The target is a sensor histidine kinase from Clostridium beijerinckii.

Target sequence: MTVKLEYEMQPLNIQSFFISELIRKVVVGYLNNLYDNKYTLELSISDDVQGYKINGDMRLFERALNNIIGNSIKHNKNGCDIFIELKKQNNGCMIEIKDNGTGFTEDVLENLTASNEMPSGVSHGLGLFIVKQIIAVHGGETYFKNWENGSIISLWIPEM

Starting minibinder: RKDIVPLVAPYVEELEKRARETGDPEGFRLADKILMFGFKNRNVLSVEEFKKKFDEFVEKLRQ

Backbone model:
């Protein structure tokens, strides 16, 4: 029996909003980790996208960002640095979330890049599969890769 | 025990509101700086110590 994701079964609440403001709102929520100095978070938003608006469901995008940041924390228990970049790209914007942790295992990366549907059973990529679905229903693309020391998750959201 | 969000978040939101209302992206850039200062300094011993450092930082940004 295939389990369908809840947001696919409900109407989207589409609003126009500044993507930079949503990112800052999510990042503010991580300030309360005052005793956990194992993690850093850097934010880099290009001037030409500070005022960039997208049309989408704010709660779903917030969930997507939290799932990504949470993935970096969950899979790097000894700490890591997290870098969030927002920039204009290809008639849209790109949110790039990079960490310098252990990166994706080969199995997880293969599953995330090869499939549009969640595999049956428990998977290491469950939260990131939800991110993929959220971006797809907004007409965007999600990219997963490893870099020299860690993981990169890129979300491209088209100009609408 | 320590919660610096109530000191940081209102400044971020006010600067964002200023940027939206004026069309000047300066408010967004300042909001970024305020938020990153919060992260850099979140490990201070007390909210009062953070507030002192934070107020000094905000004053520098206004110059």
């Amino acid at each position: 029996m295939t389990v369908k994701l809840e947001y696919e079964m409900q109407p989207l609440n589409i609003q126009s909003f500044f993507i930079s403001e949503l990112i800052r709102k999510v990042v503010v929520g991580y300030l309360n980790n005052l005793y956990d100095n194992k993690y850093t978070l850097e934010l880099s938003i290009s001037d030409d996208v500070q005022g960039y608006k997208i049309n989408g469901d704010m709660r779903l995008f917030e969930r997507a960002l939290n799932n990504i940041i949470g993935n970096s924390i969950k899979h790097n228990k000894n700490g890591c640095d997290i870098f969030i970049e927002l920039k204009k790209q290809n008639n849209g914007c790109m949110i790039e979330i990079k960490d310098n942790g252990t990166g994706f295992t080969e199995d997880v990366l293969e599953n995330l890049t090869a499939s549009n549907e969640m595999p049956s059973g428990v998977s290491h990529g469950l939260g990131l599969f939800i991110v993929k679905q959220i971006i797809a229903v907004h007409g965007g693309e999600t990219y997963f890769k490893n870099w020299e020391n860690g993981s990169i998750i890129s979300l491209w959201i088209p100009e609408m | 025990r320590k919660d610096i969000v109530p000191l940081v978040a209102p400044y971020v939101e006010e600067l964002e509101k200023r940027a939206r209302e004026t069309g000047d992206p300066e408010g967004f850039r300042l909001a970024d700086k305020i938020l990153m200062f919060g992260f850099k300094n979140r490990n201070v011993l007390s909210v009062e110590e953070f507030k002192k450092k934070f107020d000094e930082f905000v004053e520098k940004l206004r110059q």

All structures and mutation effects described here are computed predictions, not measurements.

## Mutant 1

What do V8->S and F28->L do to the starting binder? Computed binding falls sharply, so the start remains the reference. V8 lay against target L31, and F28 against target F18, E21 and Q50. The mutant cannot be placed reliably, perhaps because both patches lose nonpolar surface.

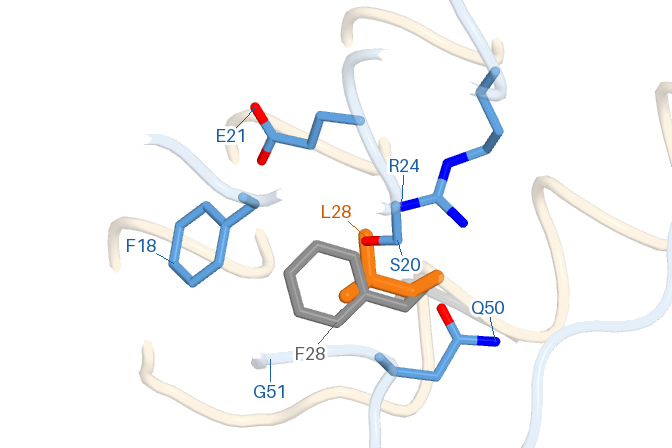
F28->L, with the old side chain gray, the new one orange, and target residues including F18, E21 and Q50 blue. In every panel, a dashed line is a polar contact in that particular model; a bond that most other predictions lack is treated as absent in the text.

## Mutant 2

How do V5->T, R29->N, A31->Y and R42->I fare? They give a far poorer predicted binder with no dependable placement. V5 and A31 touched the target helix, R29 paired with target D47, and R42 hydrogen-bonded to the backbone of target D36 and Y39. Isoleucine's side chain cannot make those bonds, though any of the mutations could be responsible.

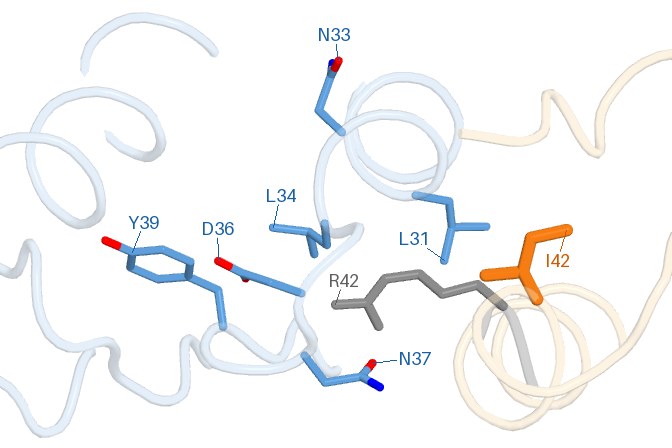
R42->I beside target L34, D36 and Y39.

## Mutant 3

What follows from A31->P and M36->A? Computed binding goes down. P31 still touches target R24, but A36 loses methionine's contacts with target E42 and L43. Binder F28 also leaves target F18 and E21, possibly because proline distorts the binder's second helix.

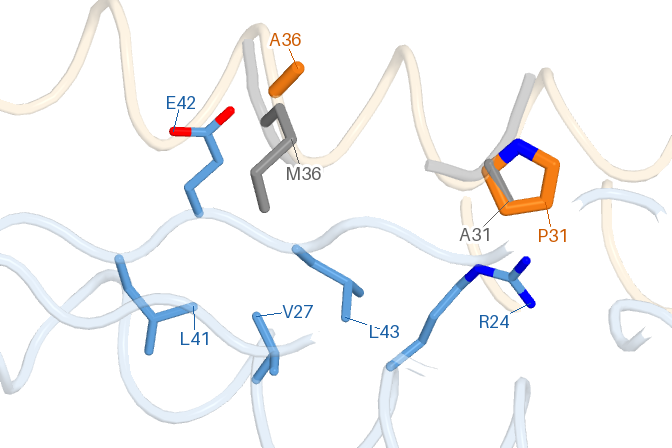
M36->A and A31->P near target R24, E42 and L43.

## Mutant 4

What happens with V5->I and F28->W? The mutant is a better predicted binder and becomes the reference. In the first helix, I5 keeps valine's contacts with target V28 and L31 and adds G29 and N32. In the second, W28 retains target F18, E21 and Q50, reaches R24 and G51, and hydrogen-bonds to E21. A broad ring with an NH donor plausibly suits this partly polar patch, but neither mutation is tested alone.

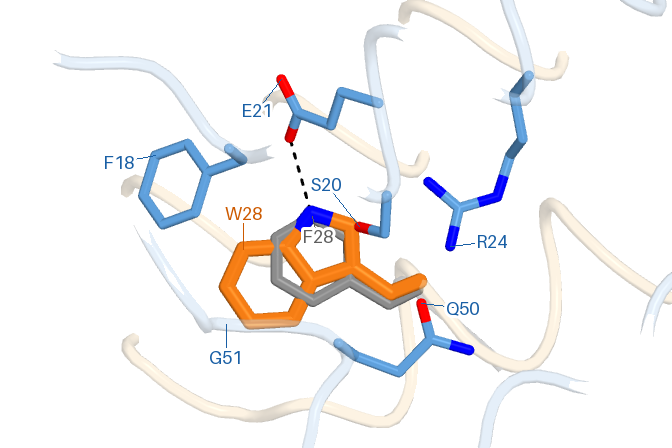
F28->W among target F18, E21, R24, Q50 and G51.

## Mutant 5

Do I5->V and P25->I change anything? Computed binding is about the same, and the reference stays. V5 keeps only target N32, while I25 rests on target D47, which proline merely grazed. Either the effects offset each other or both are small.

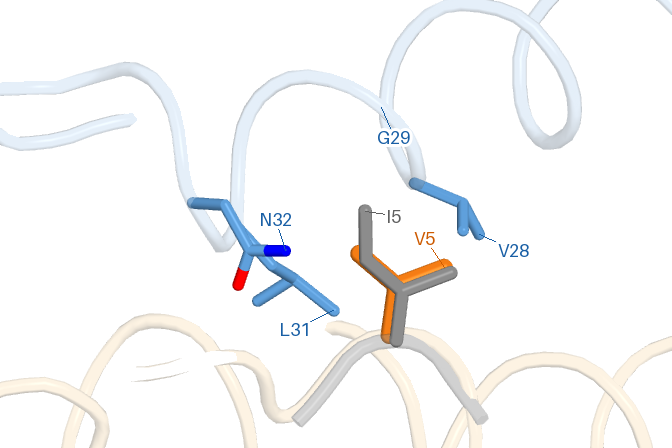
I5->V beside target V28, G29, L31 and N32.

## Mutant 6

Where do D3->L and W28->Q lead? To a much poorer predicted binder. L3 loses aspartate's hydrogen bond to target N32. Q28 touches target R24 and hydrogen-bonds to the backbone of target Q50 but gives up F18, E21 and G51, suggesting that an amide cannot replace the ring's surface.

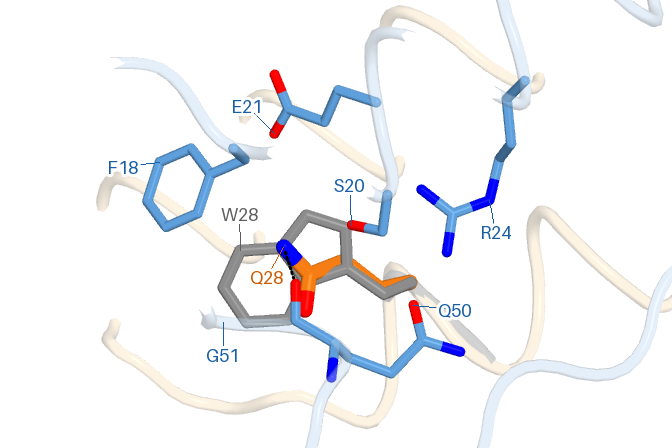
W28->Q near target F18, E21, R24 and Q50.

## Mutant 7

What is the effect of K2->I and L35->F? Computed binding drops steeply, and the complex becomes uncertain. K2 hardly reached target N32, whereas L35 sat against R24, V27, V28 and L31 on the target helix. A rigid ring may fit poorly there.

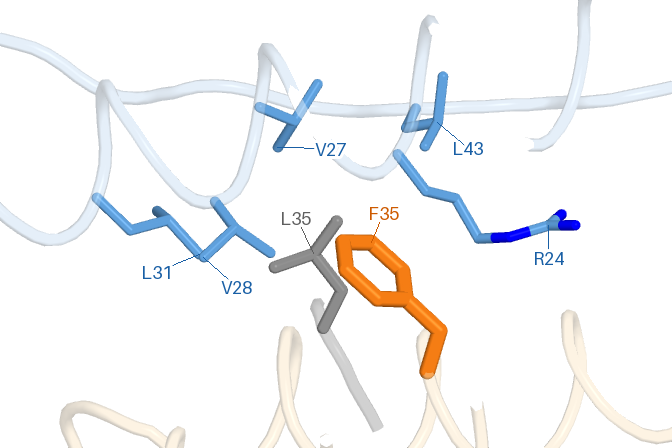
L35->F facing target R24, V27, V28 and L31.

## Mutant 8

How does the binder respond to I5->F and W28->V? It is a far poorer predicted binder. F5 keeps target V28 and N32 but loses G29 and L31, and the new valine reaches only target R24 and Q50. Both replacements are nonpolar, so size and shape probably matter too.

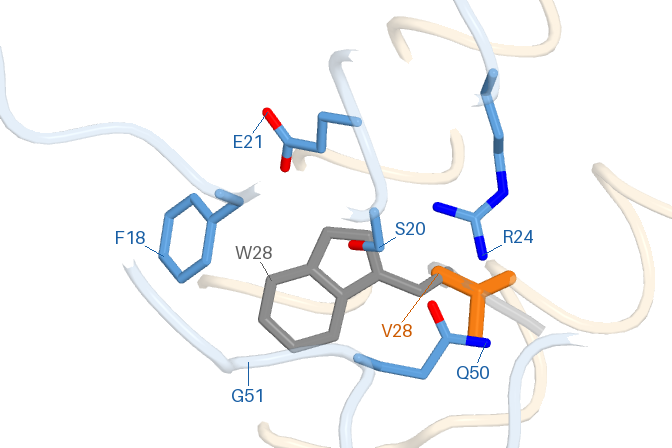
W28->V with target F18, E21, R24 and Q50.

## Mutant 9

What comes of R29->K and K40->R? Computed binding holds about level, and neither is kept. K29 preserves the salt bridge to target D47, and R40 forms one with target E42, which lysine only brushed. Exposed charge pairs compete with water, which may explain the lack of gain.

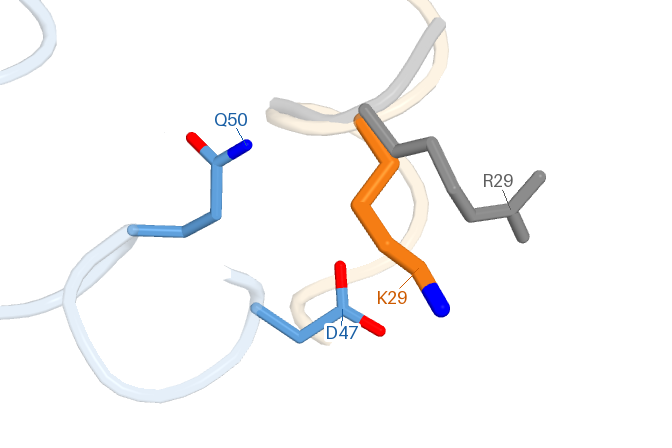
R29->K beside target D47 and Q50.

## Mutant 10

What about I4->S, I5->H, W28->L and G38->M? Computed binding goes far down. S4 largely lets go of target L31, H5 loses target V28 and G29, and L28 retains only target R24 and Q50. M38 settles against target L31, apparently without making up the difference.

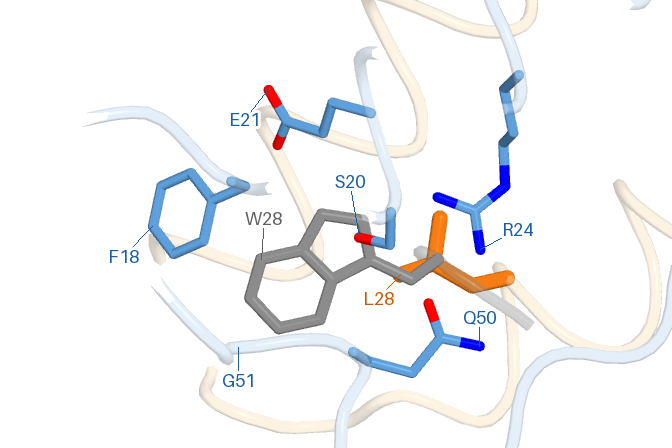
W28->L among target F18, E21, R24 and Q50.

## Mutant 11

How do I5->L, E16->Q, R20->L and R42->E compare with the reference? The result is a much poorer predicted binder whose position is unresolved. I5 lay on the target helix, where binder E16 and R20 formed salt bridges with target R24 and E21, respectively. Those charges are gone, and glutamate cannot donate R42's hydrogen bonds to the target backbone. Any of these changes may contribute.

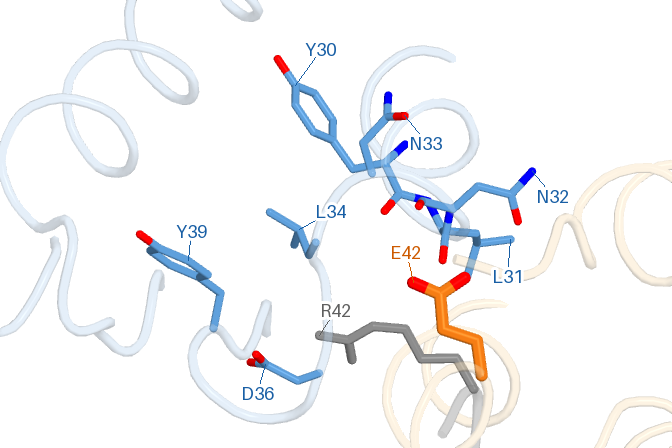
R42->E, overlaid on the reference's pose, near target L34, D36 and Y39.

## Mutant 12

What do P25->L, F39->V, K40->R and R62->K bring? Computed binding goes up, and all four pass into the new reference. L25 rests on target D47, R40 forms a salt bridge with target E42, and binder N43 gains a hydrogen bond to target N37. V39 keeps target L31 and L41 but sheds V27, Y30 and L34, while position 62 makes no lasting contact. Similar contacts at positions 25 and 40 came without improvement in mutants 5 and 9, so the cause is unclear.

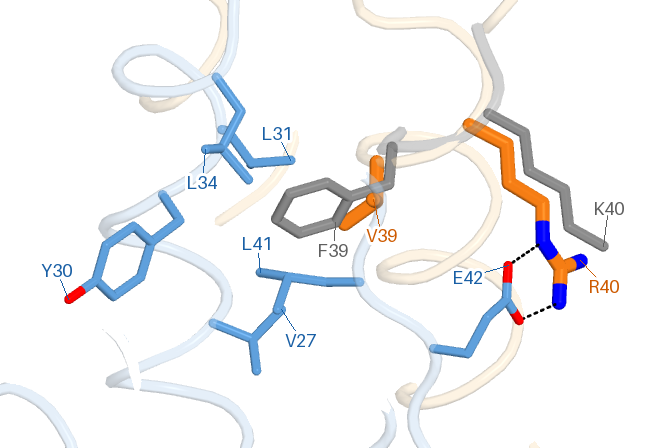
F39->V and K40->R by target L31, L41 and E42.

## Mutant 13

What results from L25->K, R29->N, L35->Q and V39->Y? Computed binding declines greatly. K25 scarcely meets target D47, and N29 trades the salt bridge there for hydrogen bonds. Q35 loses target V27 and V28, a nonpolar surface likely to prefer leucine. Y39 adds target V27 and Y30 without rescuing the mutant.

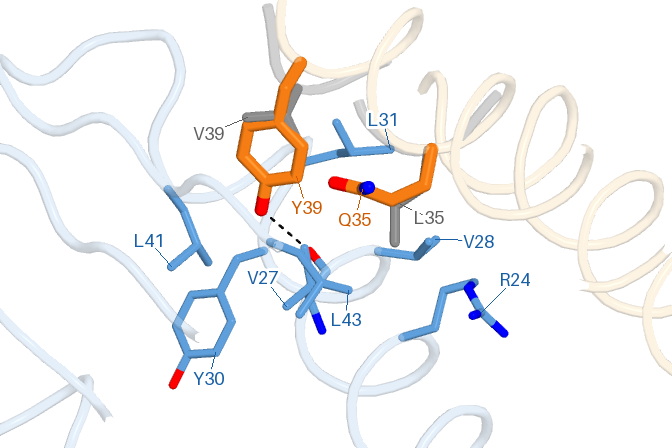
V39->Y and L35->Q facing target V27, V28, Y30 and L31.

## Mutant 14

How do K2->E, E16->W, L35->P and N43->H turn out? They make a far poorer predicted binder with no trustworthy complex. K2 and N43 hydrogen-bonded to target Y35 and N37, respectively, and E16 paired with target R24. Proline may also disrupt the second helix where L35 covered target V27 and V28.

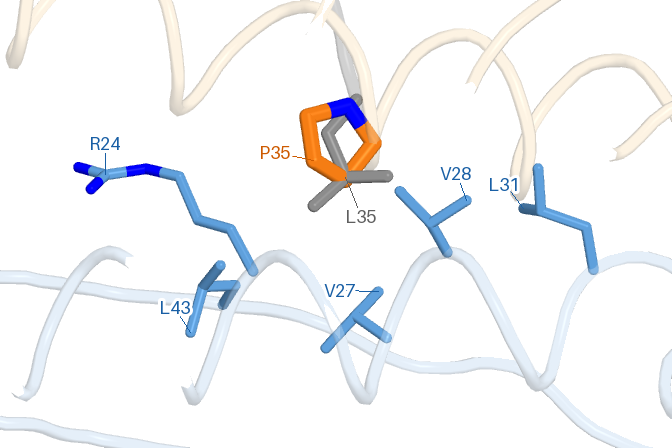
L35->P opposite target R24, V27 and V28.

## Mutant 15

What if E16->P, A31->E, D32->S and L35->P are combined? Computed binding plunges, and the binder's placement is in doubt. All four original residues met target R24, with E16 and D32 forming salt bridges. Losing those pairs and putting proline into both interface helices are each plausible causes.

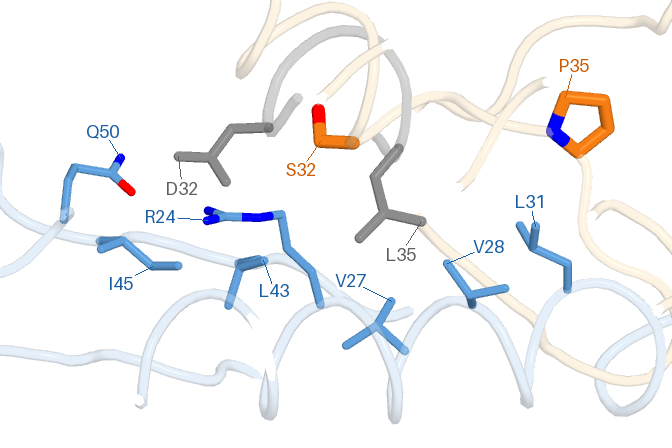
L35->P and D32->S, overlaid on the reference's pose, near target R24, V27 and Q50.

## Mutant 16

Where do K2->F, M36->W, R40->H and R42->F leave the design? It is a poorer predicted binder. F2 loses target Y35, and W36 loses target L43 and only skims E42. H40 makes a hydrogen bond to target E42 in place of a salt bridge. F42 touches target N32 and Y35 but lacks arginine's bonds to the backbone of target L34 and Y39, a stretch that seems to prefer a donor.

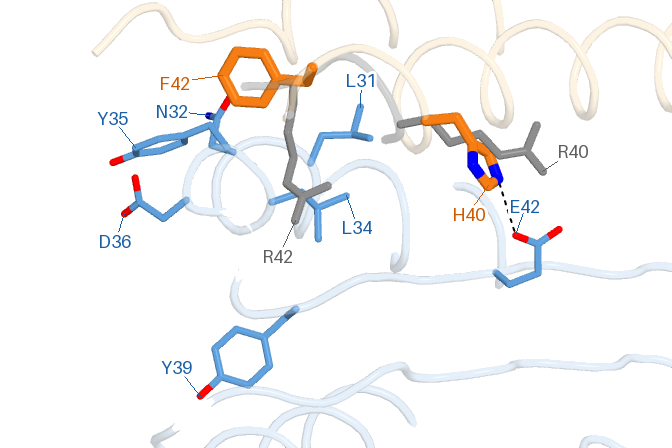
R42->F and R40->H near target L34, Y35, Y39 and E42.

## Mutant 17

What do I5->E, L35->Q, M36->F and R42->M do together? Computed binding goes down markedly. E5 loses target L31, F36 leaves target E42 and L43, and M42 lacks arginine's hydrogen bonds. Here Q35 still touches target V27 and V28, so any cost from glutamine may lie in its polarity rather than its reach.

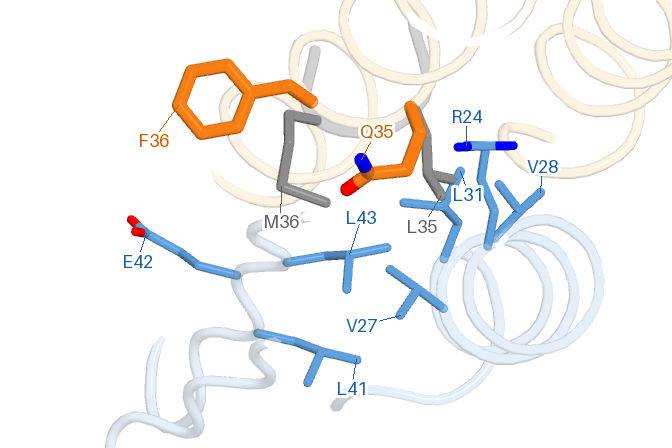
L35->Q and M36->F beside target V27, V28, E42 and L43.

## What this target wants

The best predicted binder is mutant 12, which carries V5->I, P25->L, F28->W, F39->V, K40->R and R62->K relative to the start.

Final sequence: RKDIIPLVAPYVEELEKRARETGDLEGWRLADKILMFGVRNRNVLSVEEFKKKFDEFVEKLKQ

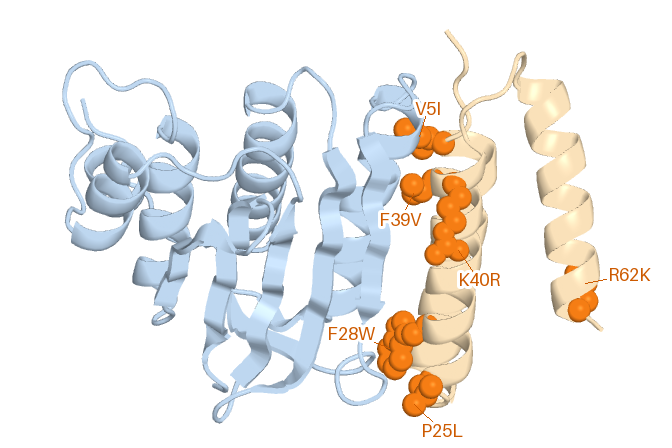
The final complex, with the target pale blue, the binder pale orange and side chains that differ from the start as orange spheres.

Because mutations always came in groups, preferences at single positions are inferences. The predictions favor aliphatic side chains over target V27, V28 and L31: leucine at binder position 35, isoleucine or valine at 5, and support from I4 and V8. Position 39 accommodates valine or phenylalanine. At 28 they favor tryptophan, which spans target F18, R24, Q50 and G51 and hydrogen-bonds to E21.

Around this core, they favor complementary charges: binder E16 and D32 for target R24, binder R20 for target E21, and arginine or lysine at 29 for target D47. Binder R42 supplies hydrogen bonds to the target backbone, while the value of R40's salt bridge remains unsettled.

The predictions argue against smaller side chains at 28, replacing binder L35, M36 or R42, removing the partners of target R24, and adding proline within the interface helices.